# Mutating a minibinder against a DUF6292 protein

The target, a DUF6292 domain-containing protein from Actinoplanes: MRTWSAGTAAHWCYLRAVAEAFEAAGMPVADWRADPGPPRDGWIPFDRSRASIVVWDHDQAGLGWSEIAGWYLLLINSPGRRVTIPLPVPLVAAPPTVIAAVAVRVGPAPSAIRSPGSSGHRDLPDADAGPGTPELERALSRYG

The starting binder, 65 residues long: MEPELSREDQMFIFFVLVDFRRLARERGGPRAPLREAVRQIEAYFAGEPELFEAALRRFLAEIRQ

Here is the predicted structure of the unmutated complex.
Amino acid sequence: MRTWSAGTAAHWCYLRAVAEAFEAAGMPVADWRADPGPPRDGWIPFDRSRASIVVWDHDQAGLGWSEIAGWYLLLINSPGRRVTIPLPVPLVAAPPTVIAAVAVRVGPAPSAIRSPGSSGHRDLPDADAGPGTPELERALSRYG
Amino acid sequence: MEPELSREDQMFIFFVLVDFRRLARERGGPRAPLREAVRQIEAYFAGEPELFEAALRRFLAEIRQ
Repeated sequence: MRTWSAGTAAHWCYLRAVAEAFEAAGMPVADWRADPGPPRDGWIPFDRSRASIVVWDHDQAGLGWSEIAGWYLLLINSPGRRVTIPLPVPLVAAPPTVIAAVAVRVGPAPSAIRSPGSSGHRDLPDADAGPGTPELERALSRYG
Repeated sequence: MEPELSREDQMFIFFVLVDFRRLARERGGPRAPLREAVRQIEAYFAGEPELFEAALRRFLAEIRQ
């Protein structure tokens, strides 16, 4: 079920932009959601049925983001093994920056890491803002 | 008293839910995808039966919506 609040959509647009960039880069996503928190967070599961995910030796894989913890990768195998890998990227990293960090872990996407001319967000800067700051709100708003 | 699922646990449950819905749609029914989802949840919470029960209740509540 997708859930979001009409009054707190700023990180929803950011997460959507990242999810769309992953899709365009050949790392298909299954869904995404943004939750109003606090802390504001969200999740982007990768689509296990499409070929770009098949090279990952995991039952489930996807991204998490929170305004407190930043970006992280969740990788899960049966039985009981789970790994949460913080990504070394800014809190409001540009979508290509997030894709590149994932590619370091799992190899390059089948297509180019950046999609030429397809994303209006590819040139937005990385932003390393702290939780609860006006800088965070400005960085997230650039995606709305 | 119900044990607290972490946000990472909730993220996992969401991943399983998304996968369940896709597979149930593709296979024309929920029975085999449900078995697969329950197996993944059980494996994820191996050795933690109270968390497994809480996660399973949450997952089943979500699919009934």

The site is a sheet with neighbouring loops, where the target's hydrophobic Trp43, Pro45, Leu74 and Ile76 lie among its charged Asp35, Asp41, Asp47, Arg48 and Arg82. The binder meets it mainly through its first helix, assisted by the second.

All structures and binding effects here are predictions from a model, with no laboratory measurement behind them. Each round mutates the template, the best binder so far.

## Round 1: tryptophan in place of Phe14, aspartate in place of Val18

Q: How do these first-helix mutations fare?

A: The pair ranks lower than the starting design, which remains the template. Both original residues touch the target's Asp31 and Pro45, and the mutant cannot be placed reliably. Extra bulk, or an acid beside Asp31, could be responsible.

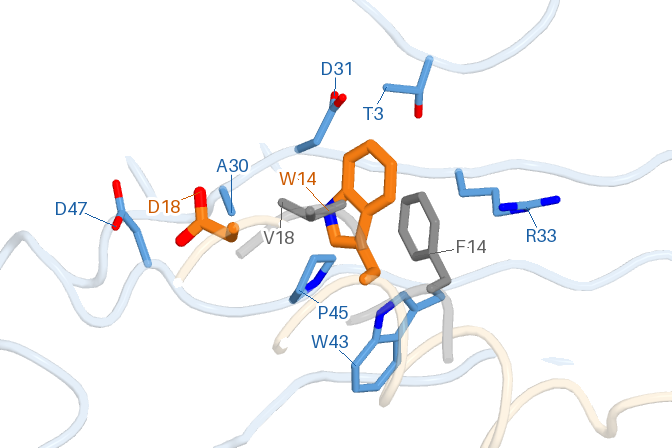
Tryptophan 14 and aspartate 18 near the target's Asp31, Trp43 and Pro45, with old side chains gray, new ones orange and target residues blue. Here and below, any dashes link polar atoms that lie close in one sampled model; only those that persist from model to model count as bonds in the text.

## Round 2: glycine in place of Asp19

Q: What happens without this first-helix acid?

A: The design scores below the template. Asp19 forms a salt bridge with the target's Arg48; with glycine, the binder's position becomes uncertain. Losing that charge pair may matter, as may glycine's tendency to loosen helices.

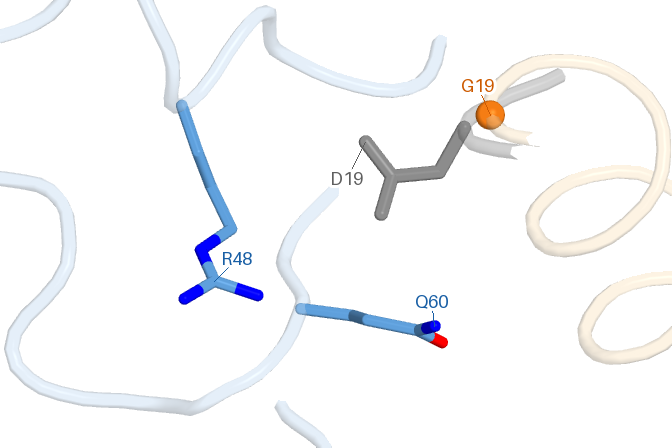
Glycine in place of Asp19, with the target's Arg48 and Gln60.

## Round 3: proline in place of Ala46

Q: How does proline do in the loop after the second helix?

A: It ranks higher and joins the template. Alanine has no lasting target contact, whereas proline rests against the target's Gly80 and may stiffen the loop. The binder's Phe14 and Phe15 also reach the target's Trp32 and Leu74, respectively, although Asp9 loses its salt bridge to the target's Arg82.

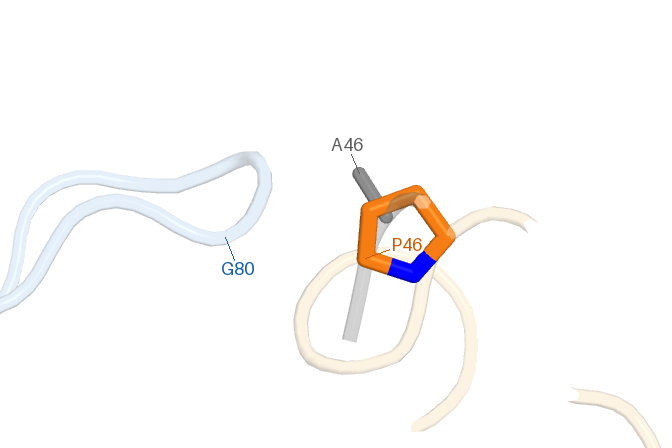
Proline in place of Ala46, with the target's Gly80.

## Round 4: alanine in place of Arg22

Q: What does shortening this first-helix residue do?

A: It is expected to hurt greatly. Arg22 lies against the target's Ser49, and the alanine version has no dependable placement. A long, positive side chain plausibly suits this polar loop, which includes the target's Asp47.

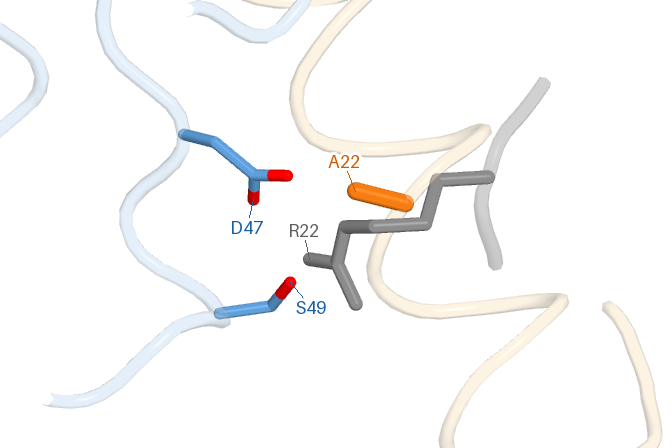
Alanine in place of Arg22, with the target's Asp47 and Ser49.

## Round 5: lysine in place of Asp9, tyrosine in place of Glu62

Q: What follows from replacing both acids?

A: The design ranks far lower. Asp9, on the first helix, only grazes the target's Arg82, while Glu62, on the third, has no steady partner. The mutant's arrangement is unresolved. Lysine might repel Arg82, but neither mutation is tested alone.

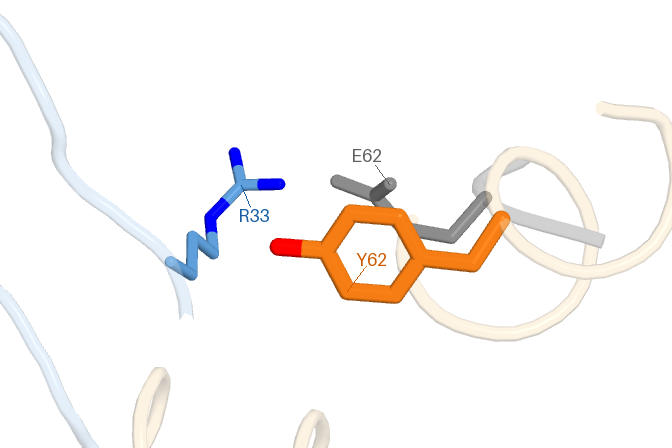
Tyrosine in place of Glu62, with the target's Arg33.

## Round 6: tryptophan in place of Glu8, asparagine in place of Phe14

Q: How does this first-helix pair compare?

A: It scores far below the template, with no trustworthy binding geometry. Glu8 touches the target's Leu74 and hydrogen-bonds to its Thr84; Phe14 covers the target's Asp31 through Arg33, Trp43 and Pro45. Asparagine probably cannot fill that space, though tryptophan may also crowd its surroundings.

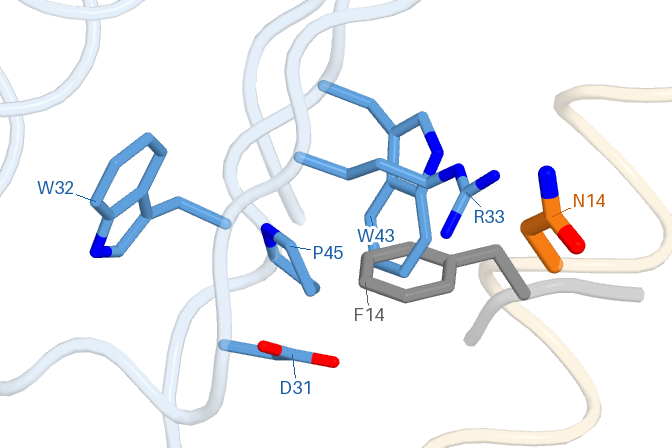
Asparagine in place of Phe14, with the target's Trp32, Arg33, Trp43 and Pro45.

## Round 7: leucine in place of Glu8, valine in place of Phe12

Q: What do aliphatic residues do at these first-helix positions?

A: Together they rank far higher and become the template. Leucine gives up glutamate's hydrogen bond but nestles against the target's Leu74, Arg82 and Thr84. Valine keeps phenylalanine's contact with the target's Ile76 and adds Arg82, whose salt bridge to the binder's Asp9 returns. Modest nonpolar side chains appear to fit this patch, though their separate contributions are unknown.

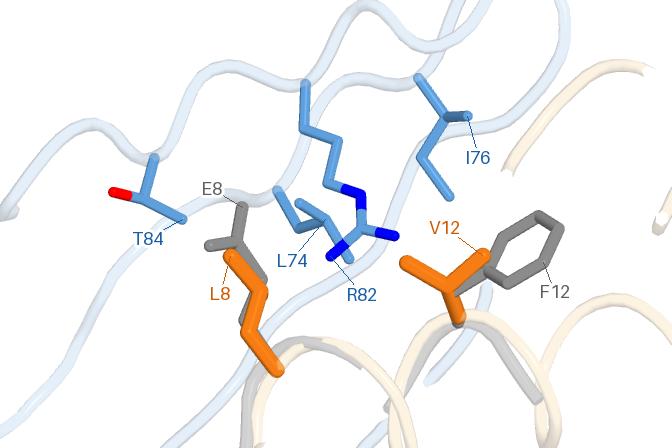
Leucine 8 and valine 12, with the target's Leu74, Ile76, Arg82 and Thr84.

## Round 8: leucine in place of Val12

Q: How does a slightly longer side chain fare here?

A: It ranks far lower. Both residues touch the target's Ile76 and Arg82, so their partners do not explain the drop. The binder's Leu8 loses the target's Thr84, and its Arg58 nears the like-charged target Arg33, suggesting that extra bulk shifts the binder.

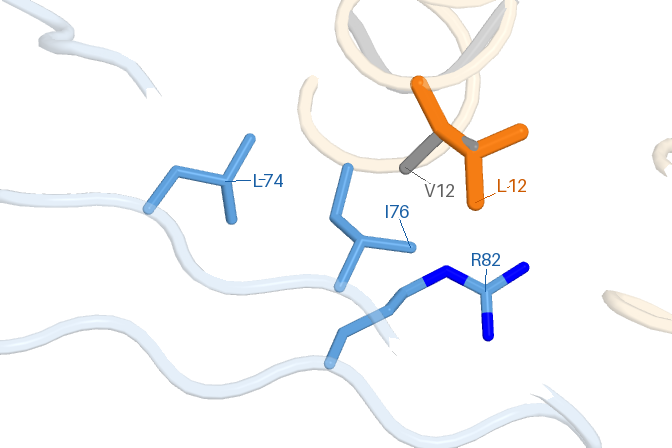
Leucine in place of Val12, with the target's Leu74, Ile76 and Arg82.

## Round 9: glycine in place of Phe14, histidine in place of Phe15

Q: What comes of replacing the neighbouring phenylalanines?

A: The pair is expected to hurt badly. Glycine merely brushes the target's Trp43, abandoning Arg33 and Pro45. Histidine retains the target's Pro45, Gln60 and Ile76 and gains Trp43, but loses Ala61, Gly62 and Leu74. Reduced hydrophobic coverage is a likely cause.

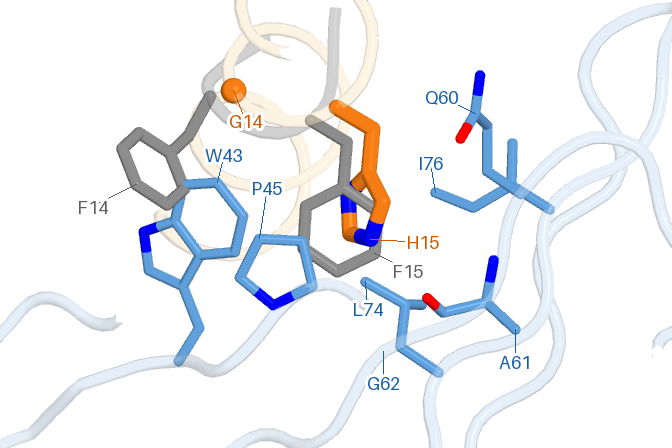
Glycine 14 and histidine 15, with the target's Trp43, Pro45, Gln60 and Leu74.

## Round 10: alanine in place of Val18, arginine in place of Gln40

Q: How do these mutations on the first and second helices fare?

A: They score above the template and are carried forward. Alanine only skims the target's Ala30, Asp31 and Pro45, where valine packs, while arginine lies against the target's Gln60, which glutamine hardly reaches. The binder's Phe14 regains the target's Asp31 and Trp32, and Phe15 makes a backbone hydrogen bond with Gln60. Either mutation might let the helices settle better.

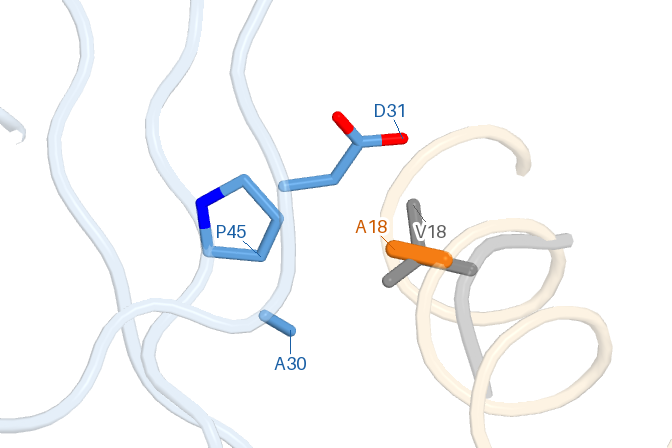
Alanine in place of Val18, with the target's Ala30, Asp31 and Pro45.

## Round 11: aspartate in place of Ala43

Q: What does this second-helix charge do?

A: It ranks about level, so the template stays. Both residues hydrogen-bond to the target's Gly80 backbone to backbone, an interaction needing no particular side chain.

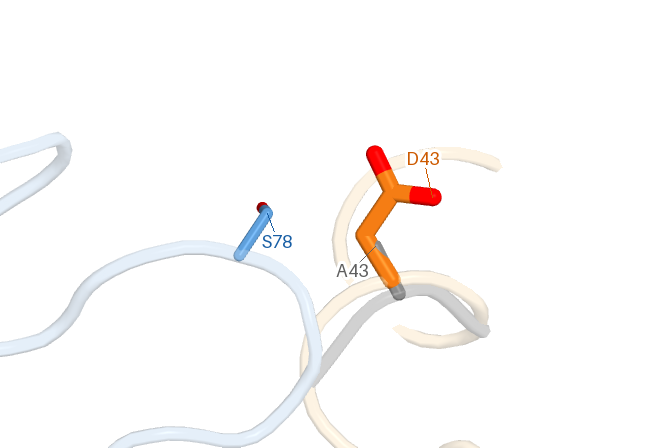
Aspartate in place of Ala43, with the target's Ser78.

## Round 12: isoleucine in place of Val38

Q: What about enlarging this second-helix residue?

A: The ranking hardly moves, and valine stays. Neither residue makes steady contact with the target.

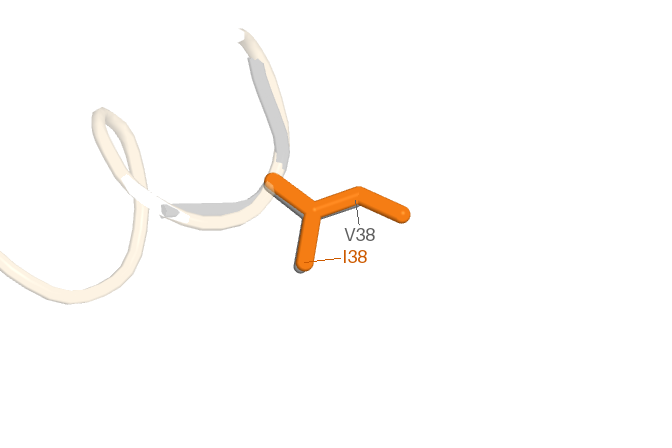
Isoleucine in place of Val38, with no target residue close enough to draw.

## Round 13: tyrosine in place of Arg22

Q: How does an aromatic ring compare here?

A: It scores below the template. Tyrosine touches the target's Asp47 and Ser49, but lacks arginine's salt bridge to the former and hydrogen bond to the latter. Alongside the alanine result, this suggests that bulk alone is insufficient.

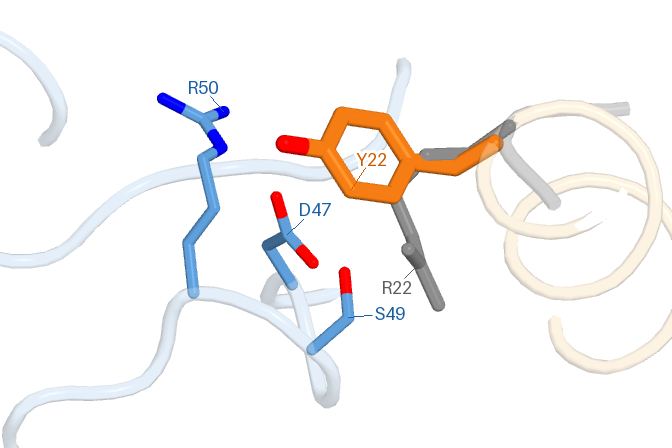
Tyrosine in place of Arg22, with the target's Asp47, Ser49 and Arg50.

## Round 14: isoleucine in place of Val38, glutamate in place of Arg39

Q: What if a charge reversal accompanies isoleucine?

A: The design roughly ties with the template and is not kept. Neither second-helix position engages the target steadily, before or after.

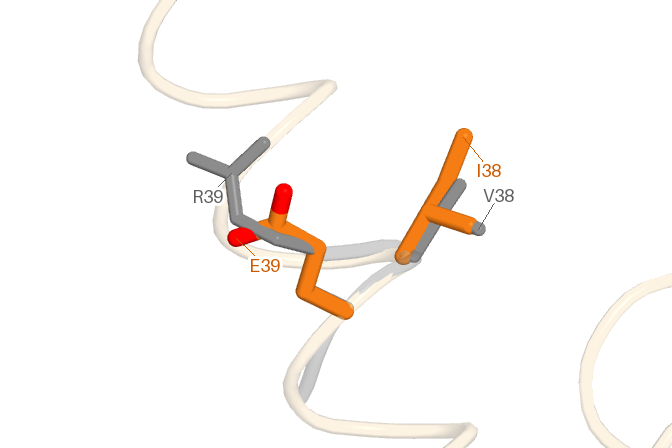
Isoleucine 38 and glutamate 39, with no target residue close enough to draw.

## Round 15: tyrosine in place of Arg7

Q: How does tyrosine do early in the first helix?

A: It ranks far lower. Arg7 forms salt bridges with the target's Asp35 and Asp41 while leaning on its Trp43. Tyrosine touches Asp41 and Trp43 but cannot balance the negative charges, which probably explains the decline.

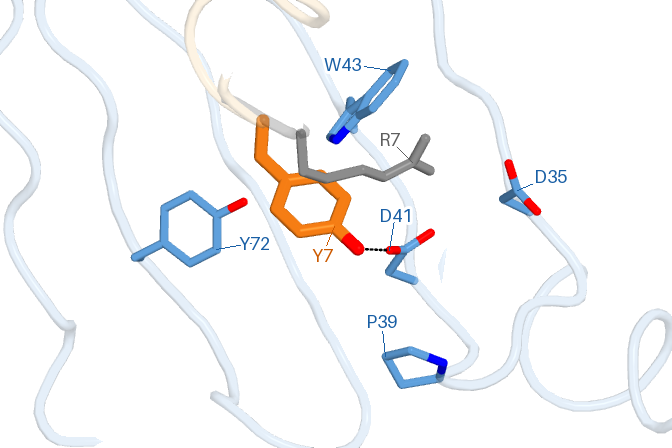
Tyrosine in place of Arg7, with the target's Asp35, Asp41 and Trp43.

## Round 16: glutamate in place of Arg39, aspartate in place of Ala43

Q: What do these second-helix acids do together?

A: The ranking is essentially unchanged, and the template stands. Position 39 still has no steady partner, and position 43 keeps its backbone bond to the target's Gly80.

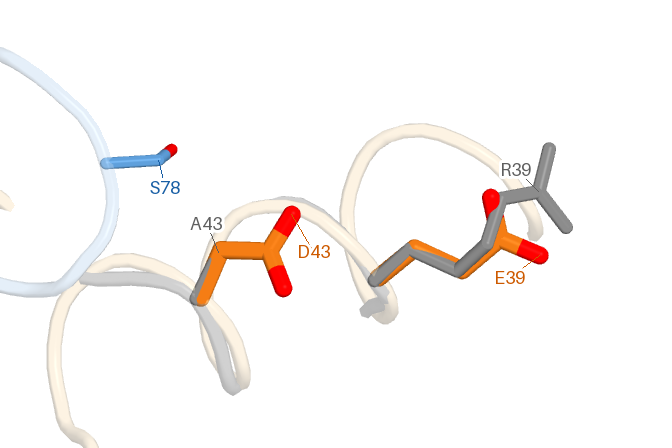
Glutamate 39 and aspartate 43, with the target's Ser78.

## The final design

The round 10 design is the best overall, ranking far above the start with a confidently predicted interface. It carries the new Leu8, Val12, Ala18, Arg40 and Pro46.

Its sequence: MEPELSRLDQMVIFFVLADFRRLARERGGPRAPLREAVRRIEAYFPGEPELFEAALRRFLAEIRQ

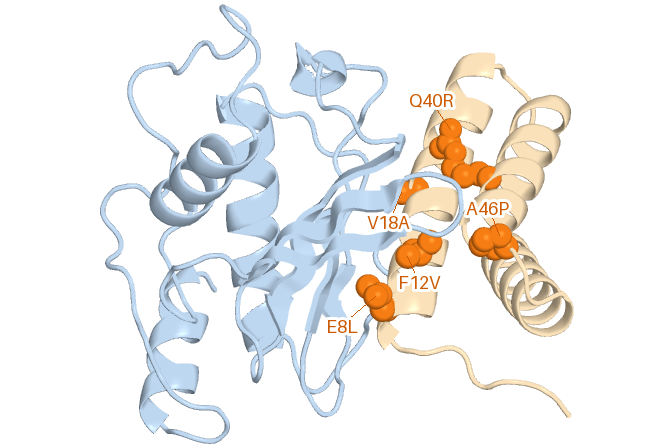
The final complex, with the target pale blue, the binder pale orange and mutated side chains as orange spheres.

## What this target wants

The predictions favor a hydrophobic first helix flanked by arginines. The binder's Met11, Phe14 and Phe15 cover the target's Trp43, Pro45 and Leu74, while Leu8 and compact Val12 fit around the target's Leu74, Ile76 and Arg82. The binder's Arg7 pairs with the target's Asp35 and Asp41, Arg22 with Asp47, and Asp9 with Arg82.

Further support appears to come from the binder's Arg40 and Tyr44 against the target's Gln60, and Pro46 against its Gly80. Binder positions 38, 39 and 43 tolerate the mutations tried.

The predictions disfavor removing the charge at binder positions 7 or 22, leucine at 12 and glycine at 19. Every design replacing Phe14 or Phe15 also ranks lower, although each carries another mutation.